Fitting a minibinder to the aromatic face of a DUF721 domain

A phenylalanine on a helix near the target's N terminus is the landmark of this site, with more aromatic and aliphatic side chains around it. The target is a DUF721 domain-containing protein from unclassified Candidatus Peregrinibacteria, and the binder has 94 residues. Every structure here, and every gain, loss or tie in binding, is a computed estimate rather than a measurement.

Target sequence: MAFDPIQNFFPAAAQNLGFSKTFTSIQICHGFQKILPKMISTPESILNISAKSYSEKTLTLAVSSPLWAQEVTMRKEGIIRQMNADFGDEVIKKLKIELT

Starting binder: SNITAEKVEKLEKKTLKLIEKILEKGEEGKKKGDKEMVEEAKRQLRMFRNQSKFVYGLLAEFLKKQGEEDVVKVVKRVMKTLEKRFEEVNEIIN

Backbone model:
């Protein structure tokens, strides 16, 4: 579509309200939750890996064990590529992994 | 950030106007037998409903932290009104 006022309304509203960073963070974290089961087919992944935060093109993931940290690390570049493809822009430059 | 009840209510009116545009697209698709148009209206409704929940929820949280409880009440009422309309439109299109 050349123009979609419906798709752009709430991003613009968030900017006008001063929530652009917060809104973007939530959308990025939600986008990761959507791709996670596709990137790591092990069913338990959704219980042990979660998007914690997003800032400055860095997505921070919380993992429950070193094993899950290794699973994410092995797929780090693929995760970044898929997220950027889904968002149509270089929204993520770096994945940060935190053990919790 | 100078967010007033009036600004919230103005945002509500614009949100409702776009919900009606989605409904019009869905109804036009059904009238024309255009299944792709109907499915796009359904996708737009889901996306718009989700974005609406996020933005108004963030607005309510922000205003609560600022101690603007009267405006929080307005946001909560707006969220309720919008959810009812989203549900009505969803039933019409689906």
């Amino acid at each position: 579509m050349a123009f979609d006022p419906i798709q752009n309304f709430f991003p613009a509203a968030a900017q006008n309200l001063g929530f652009s960073k917060t809104f973007t963070s939530i959308q990025i974290c939600h986008g990761f939750q959507k791709i996670l089961p596709k990137m790591i087919s092990t069913p338990e992944s959704i219980l042990n890996i979660s998007a914690k935060s997003y800032s400055e093109k860095t997505l921070t993931l919380a993992v429950s064990s070193p094993l899950w940290a290794q699973e994410v690390t092995m797929r780090k570049e693929g995760i970044i590529r898929q997220m950027n493809a889904d968002f149509g822009d270089e929204v993520i430059k770096k994945l940060k992994i935190e053990l919790t | 950030s100078n967010i007033t009840a009036e600004k919230v209510e103005k945002l509500e009116k614009k949100t409702l106007k776009l919900i009606e545009k989605i409904l019009e697209k869905g109804e036009e698709g059904k009238k024309k037998g255009d299944k792709e148009m109907v499915e796009e209206a359904k996708r737009q409704l889901r996306m718009f409903r989700n974005q609406s929940k996020f933005v108004y929820g963030l607005l309510a949280e922000f205003l609560k932290k600022q101690g603007e409880e009267d405006v929080v009440k307005v946001v909560k009422r707006v969220m309720k009104t919008l959810e009812k309309r989203f549900e009505e439109v969803n039933e019409i299109i689906n």

That phenylalanine is target F10. At the start, the binder's second helix surrounds it with F48, Q51, S52, V55 and Y56, while L11, K14 and L18 on the first helix lie against target F9. Edits always refer to the binder. Each design is built on the best one so far, called the reference, and its edits are dropped unless it takes over that role.

With L18F+I22L+L58R+L59G, the binder is predicted to bind much less avidly. In the reference, the first two positions cover target F9 and I6, binder L58 lies across target T22, F23 and I26, and binder L59 meets target F19. The variant cannot be placed reliably. A charge and a helix-weakening glycine on this greasy face are plausible culprits, but the edits cannot be separated.

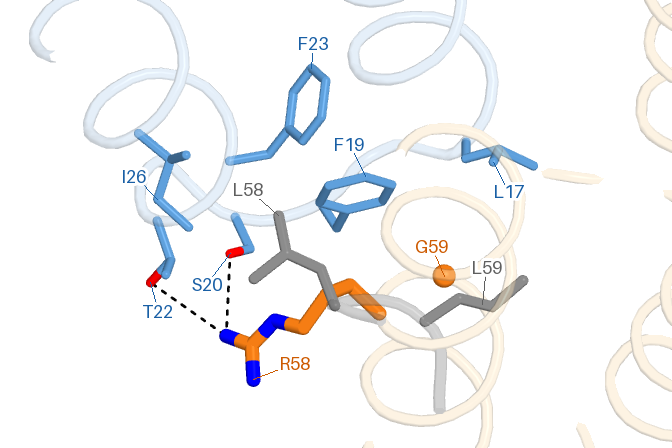
L58R and L59G near target F19, T22, F23 and I26, with old side chains gray, new ones orange and target residues blue. Here and below, any dashes link polar atoms that lie close in one sampled model; only those that persist from model to model count as bonds in the text.

For the Q51L design, predicted binding deteriorates. Binder Q51 sits on the second helix against target F10 and F23, and with leucine there the binding mode becomes uncertain. Leucine looks like a natural partner for aromatic rings, so the contacts do not explain this loss.

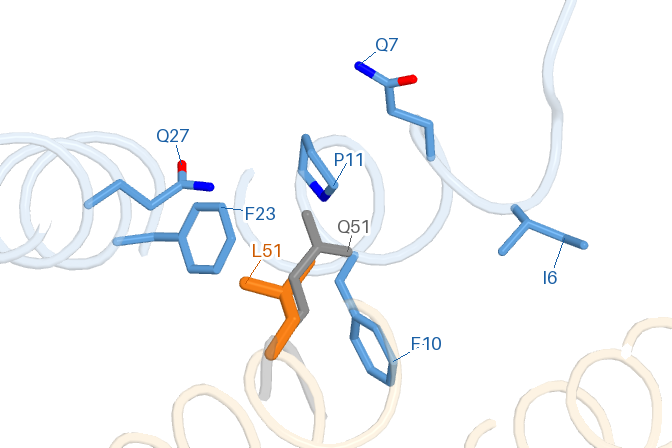
Q51L near target F10 and F23, with the variant laid onto the reference pose.

M47F+Q51M+Y56E+L58F versus the reference: the variant is expected to bind far more weakly. These second-helix positions span the site, from target I6 and Q7 past F10 to I26, and no dependable arrangement emerges once they change. The added rings may crowd the interface, or glutamate may be a poor neighbor for target F10.

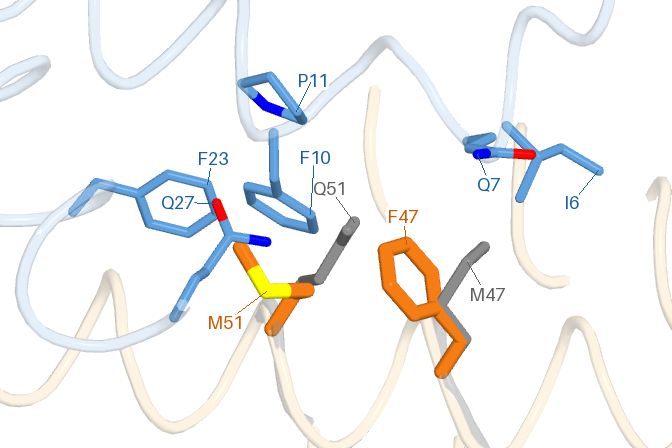
Q51M and M47F near target I6, Q7, F10 and F23, with the variant laid onto the reference pose.

When you put R43K into the binder, predicted affinity holds. The arginine, on the second helix, only grazes target D4, and the lysine has no lasting partner. The edit keeps the positive charge and apparently gives up little.

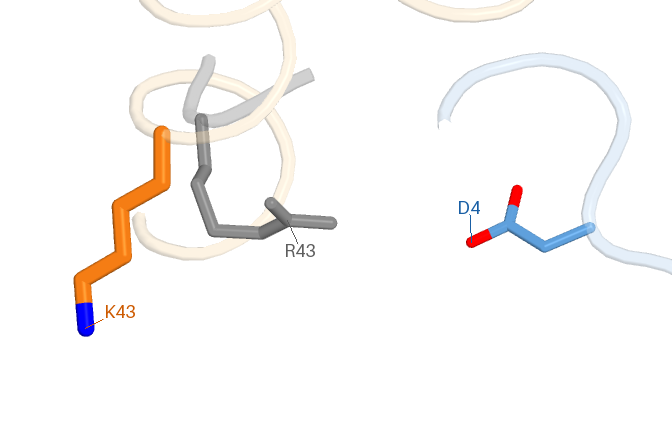
R43K and target D4.

With L11F+L18F+L58V+F62Y, the modelled binder holds the target less avidly. Binder L11 and L18 flank target F9, binder L58 reaches target I26, and binder F62 rests on target F19. The new design's placement is unresolved. Everything stays largely hydrophobic, which suggests a problem of shape, though no single edit can be blamed.

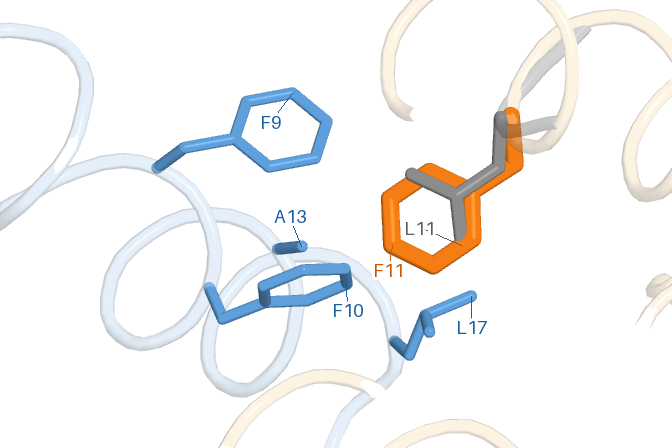
L11F near target F9, F10, A13 and L17, with the variant laid onto the reference pose.

For the F48L design, predicted binding improves greatly, and it becomes the reference. The phenylalanine on the second helix touches target I6, F9 and F10, whereas the leucine touches only I6, and the whole binder shifts. Binder I3 leaves target L17, binder L11 leaves target F9, and binder T15 leaves target F10. In exchange, binder N2 settles against target F19 and hydrogen bonds to target T22 and the G18 backbone. My inference is that the bulky ring props the binder in a poorer position, and a smaller hydrophobe lets it reseat.

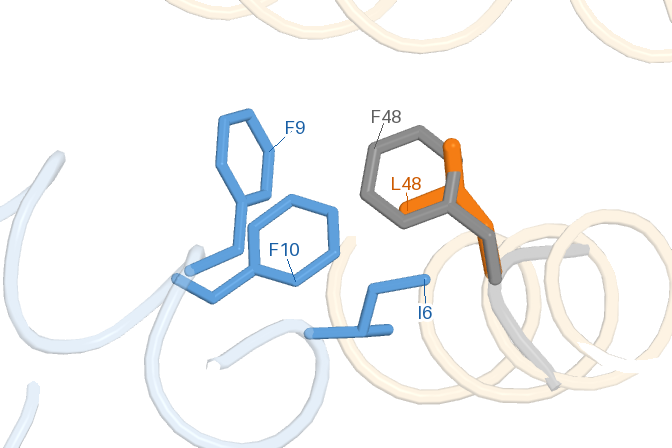
F48L near target I6, F9 and F10, with the old binder laid onto the new pose.

Set I3T+R43S+L58M+F62H against this reference, and computed binding is far weaker. In the binder's N-terminal loop, I3 covers target F19 and T22, but threonine lets go. Binder H62 keeps target I26 and loses T22, binder M58 retains target I26 and H30, and position 43 stays clear. Binder N2 also loses its hold, and new hydrogen bonds from binder K7 and K65 do not appear to compensate. Lost hydrophobic cover around target T22 is a likely contributor.

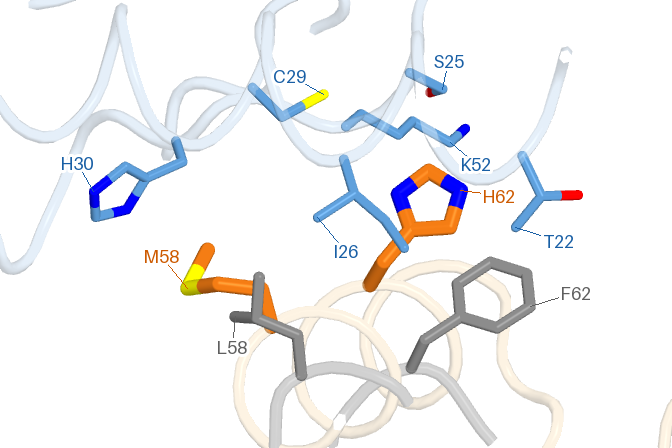
F62H and L58M near target T22, S25, I26 and H30.

Put N2H+K7E+R43A+F54Y into the binder, and predicted affinity falls. Histidine at binder position 2 merely brushes target F19 and T22, without the asparagine's hydrogen bonds. On the first helix, E7 still touches target F19 but loses the lysine's bond to the target L17 backbone, as expected if that bond needs a donor. Binder Y54 keeps target H30 and A43 touches nothing, so the missing hydrogen bonds are the likelier cause.

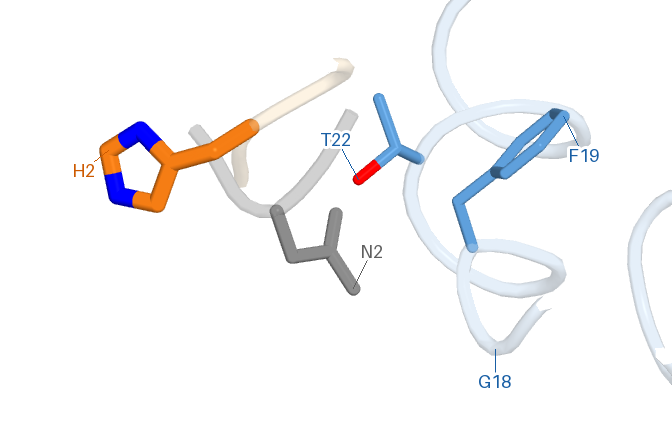
N2H near target G18, F19 and T22.

With L18P+A41M+R43K+F62I, the binder is expected to bind much less avidly, and its position on the target is unclear. In the reference, binder L18 meets target F9, binder F62 covers target T22 and I26, and the other positions are off the interface. Proline may disrupt the first helix, and removing the ring at 62 may add to the damage.

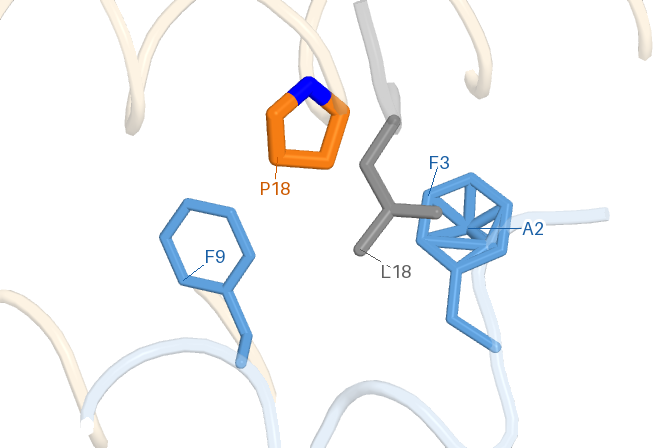
L18P near target A2, F3 and F9.

For N2S+K14E+L18A+E68N, modelled binding deteriorates sharply. Binder S2 drops the asparagine's contacts, although binder S1 picks up a backbone hydrogen bond to target T22. Binder E14 keeps target F9 but loses L17 and the lysine's hydrogen bond to target N16. Binder A18 still meets target F9 with less side chain to offer, and loop position 68 stays away. Several small losses may be adding up.

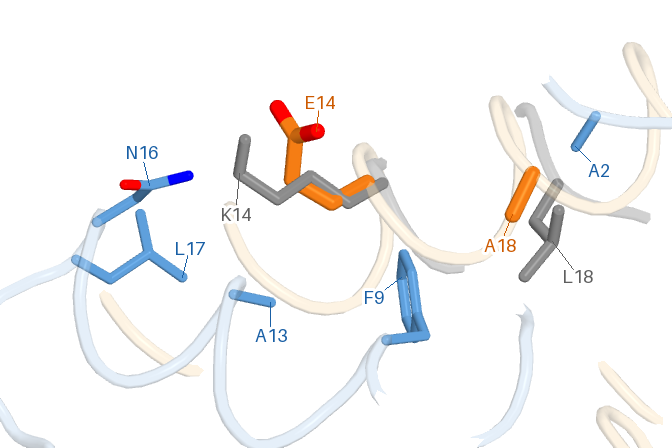
K14E and L18A near target F9, A13, N16 and L17.

K7Q+K14L+Q51L+V55F versus the reference: the variant is predicted to bind tighter, and all its edits carry forward as the new reference. Binder Q7 hydrogen bonds to the target backbone at both L17 and G18, where lysine reaches only L17. Binder L14 keeps target F9 and L17 while giving up the bond to N16. Binder F55 extends valine's coverage of target F10 and F23 to I26. Binder N2 disengages, and the backbone of binder I3 now bonds to target T22.

Binder L51 touches target I6 and F10, just as glutamine does in the shifted pose. The same edit loses on its own in the starting design, so either its context matters or its companions outweigh it. Fuller hydrophobic packing and the added backbone bonding could explain the gain, but the credit is shared.

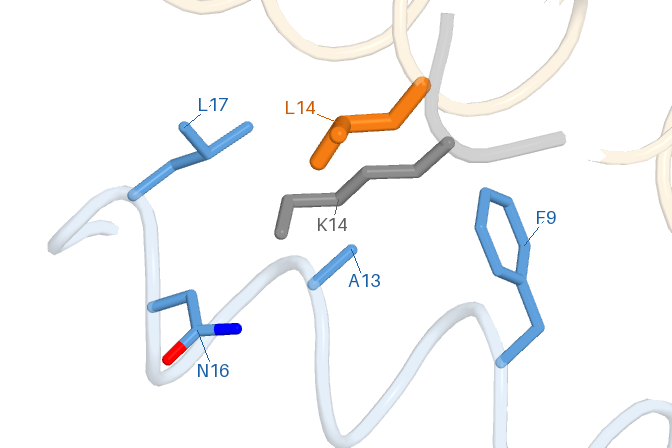
K14L near target F9, A13, N16 and L17.

When L14S+L18S+A41I+S52Y goes into the binder, predicted affinity falls steeply, and no trustworthy complex emerges. The binder's leucines cover target I6, F9 and L17, its S52 sits against target F10, and its A41 is out of contact. Serines probably strip hydrophobic surface from the first helix, while tyrosine may be too large beside target F10.

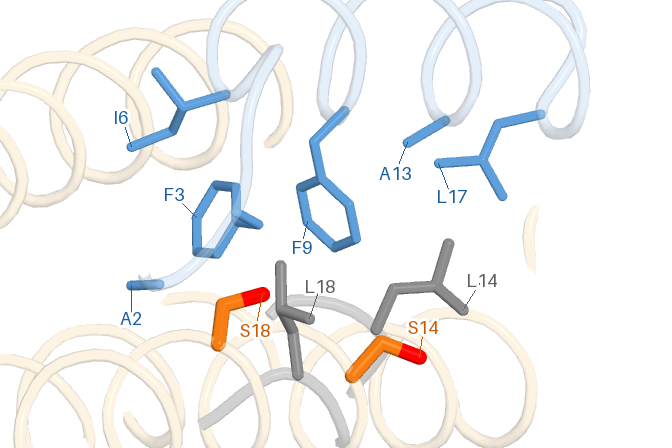
L14S and L18S near target I6, F9, A13 and L17.

With F62L alone, the binder is predicted to bind much less avidly. The ring, late in the second helix, spans target T22, S25 and I26, while leucine reaches only I26. Hydrogen bonds also vanish from binder I3 to target T22, binder Q7 to target G18, and binder Q66 to target K52. The broad ring seems to steady this end of the interface.

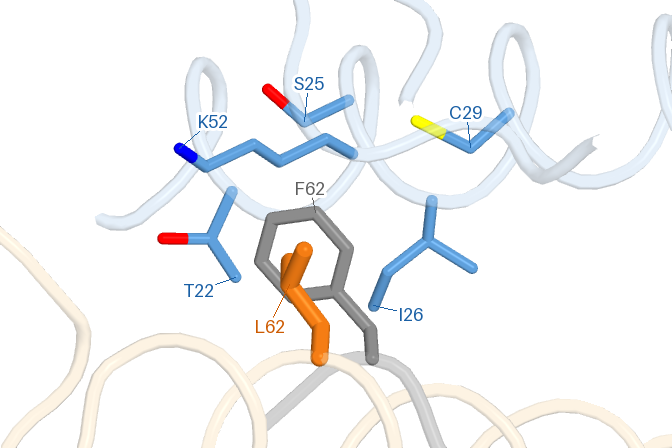
F62L near target T22, S25, I26 and C29.

For the L14T design, computed binding persists about unchanged, so the reference stays. Threonine keeps target F9 and loses L17, while binder F55 gains target F19. This first-helix position apparently does not need a large hydrophobe.

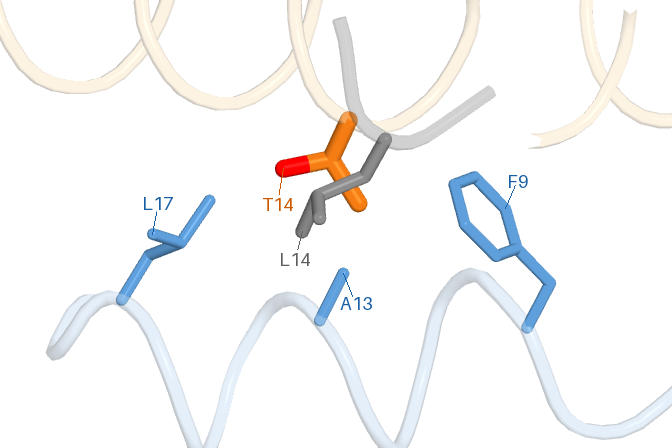
L14T near target F9, A13 and L17.

M47Q versus the reference: the two are expected to bind about the same. Methionine on the second helix lies against target I6 and Q7. Glutamine keeps I6 and hydrogen bonds to target Q7, which looks like an even trade at a partly polar spot.

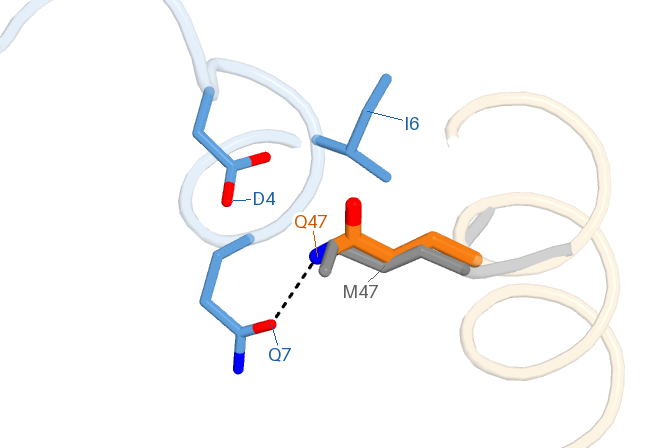
M47Q near target D4, I6 and Q7.

When you put L11M into the binder, predicted affinity falls a long way. Leucine on the first helix nestles among target F10, L17 and F19, and methionine keeps these and adds A13. Elsewhere, binder L18 gains target F3, but binder F55 loses target I26, and the hydrogen bonds from binder I3 to target T22 and binder Q7 to target G18 disappear. The longer chain may nudge the binder out of place, though the contacts only partly account for so large a drop.

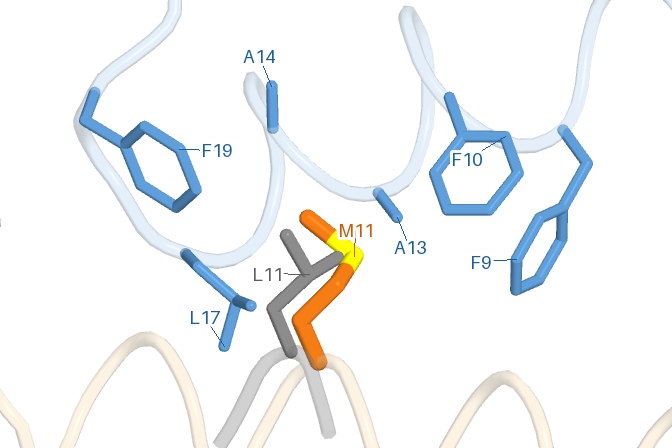
L11M near target F10, A13, L17 and F19.

With I3M+Q7R+L51M+L59S, the binder is predicted to bind much as before. Binder M3 still covers target F19 and T22 but lacks the backbone hydrogen bond, and binder N2 steps in to bond with target G18 and T22. Binder R7 preserves the bonds to the target L17 and G18 backbone, and binder M51 adds target Q7 to I6 and F10. Binder S59 and F55 largely withdraw from target I26. Gains and losses seem to cancel.

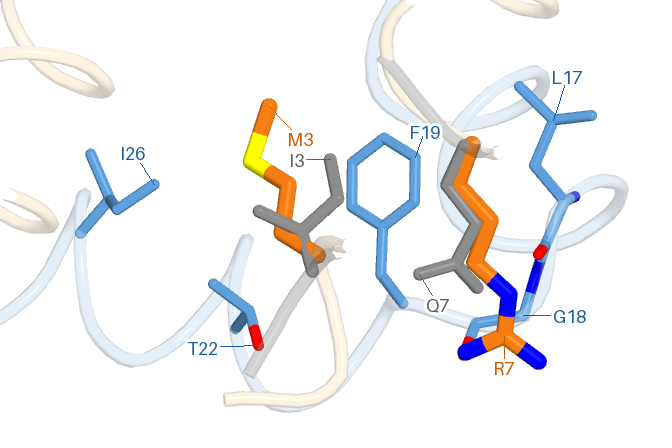
Q7R and I3M near target L17, G18, F19 and T22.

For the K10W design, modelled binding deteriorates badly. Binder K10, on the first helix, leans on target L17, and with tryptophan the complex cannot be modelled with confidence. A rigid indole may not fit where a flexible chain does, but there is no reliable structure to confirm that.

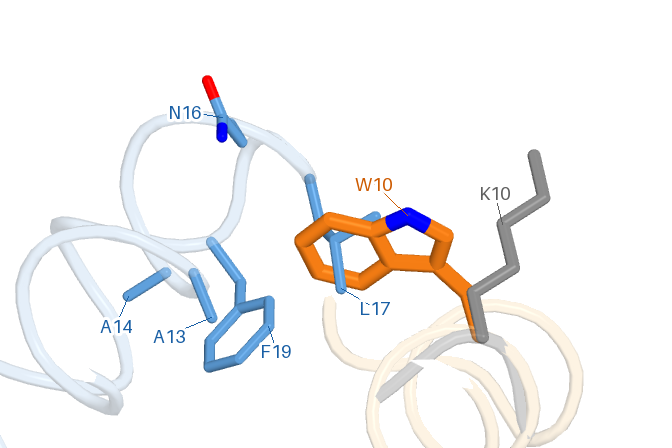
K10W near target A13, N16, L17 and F19, with the variant laid onto the reference pose.

Y56F versus the reference: predicted binding is about equal, and the tyrosine stays. Either ring on the second helix rests against target F10, so the hydroxyl appears to contribute little.

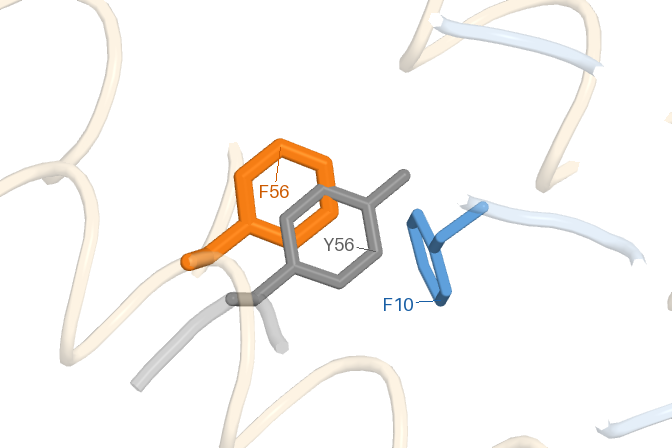
Y56F beside target F10.

The best design overall is the start plus K7Q+K14L+F48L+Q51L+V55F. Its modelled interface is confident, and it is predicted to bind far better than the starting binder.

Final binder: SNITAEQVEKLEKLTLKLIEKILEKGEEGKKKGDKEMVEEAKRQLRMLRNLSKFFYGLLAEFLKKQGEEDVVKVVKRVMKTLEKRFEEVNEIIN

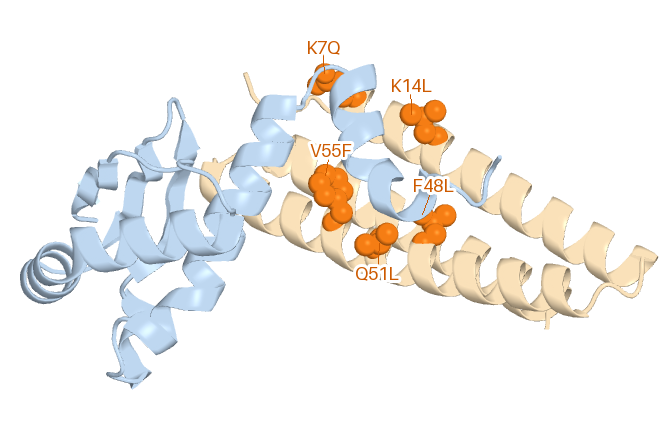
The final complex, with the target pale blue, the binder pale orange and side chains that differ from the start as orange spheres.

For this target, the predictions favor closely fitted hydrophobic cover over I6, F9, F10, L17, F19, F23 and I26. On the binder, the clearest preferences come from single edits: leucine over phenylalanine at 48, leucine over methionine at 11, and phenylalanine over leucine at 62. Binder L18 on target I6 and F9, and binder L51 and F55 around target F10, belong to the best design but have support only from combined edits.

At the target's L17 and G18 backbone, the predictions favor a hydrogen bond donor at binder position 7, such as glutamine or arginine, with a hydrophobic residue at binder position 3 covering target F19 and T22. There is latitude for threonine at binder position 14, glutamine at 47 and either tyrosine or phenylalanine at 56. They argue against tryptophan at binder position 10 and, less directly, against proline or glycine in the contacting helices and charges on the hydrophobic face. Above all, they favor side chains sized to their spot, since extra bulk or extra contacts need not improve predicted binding.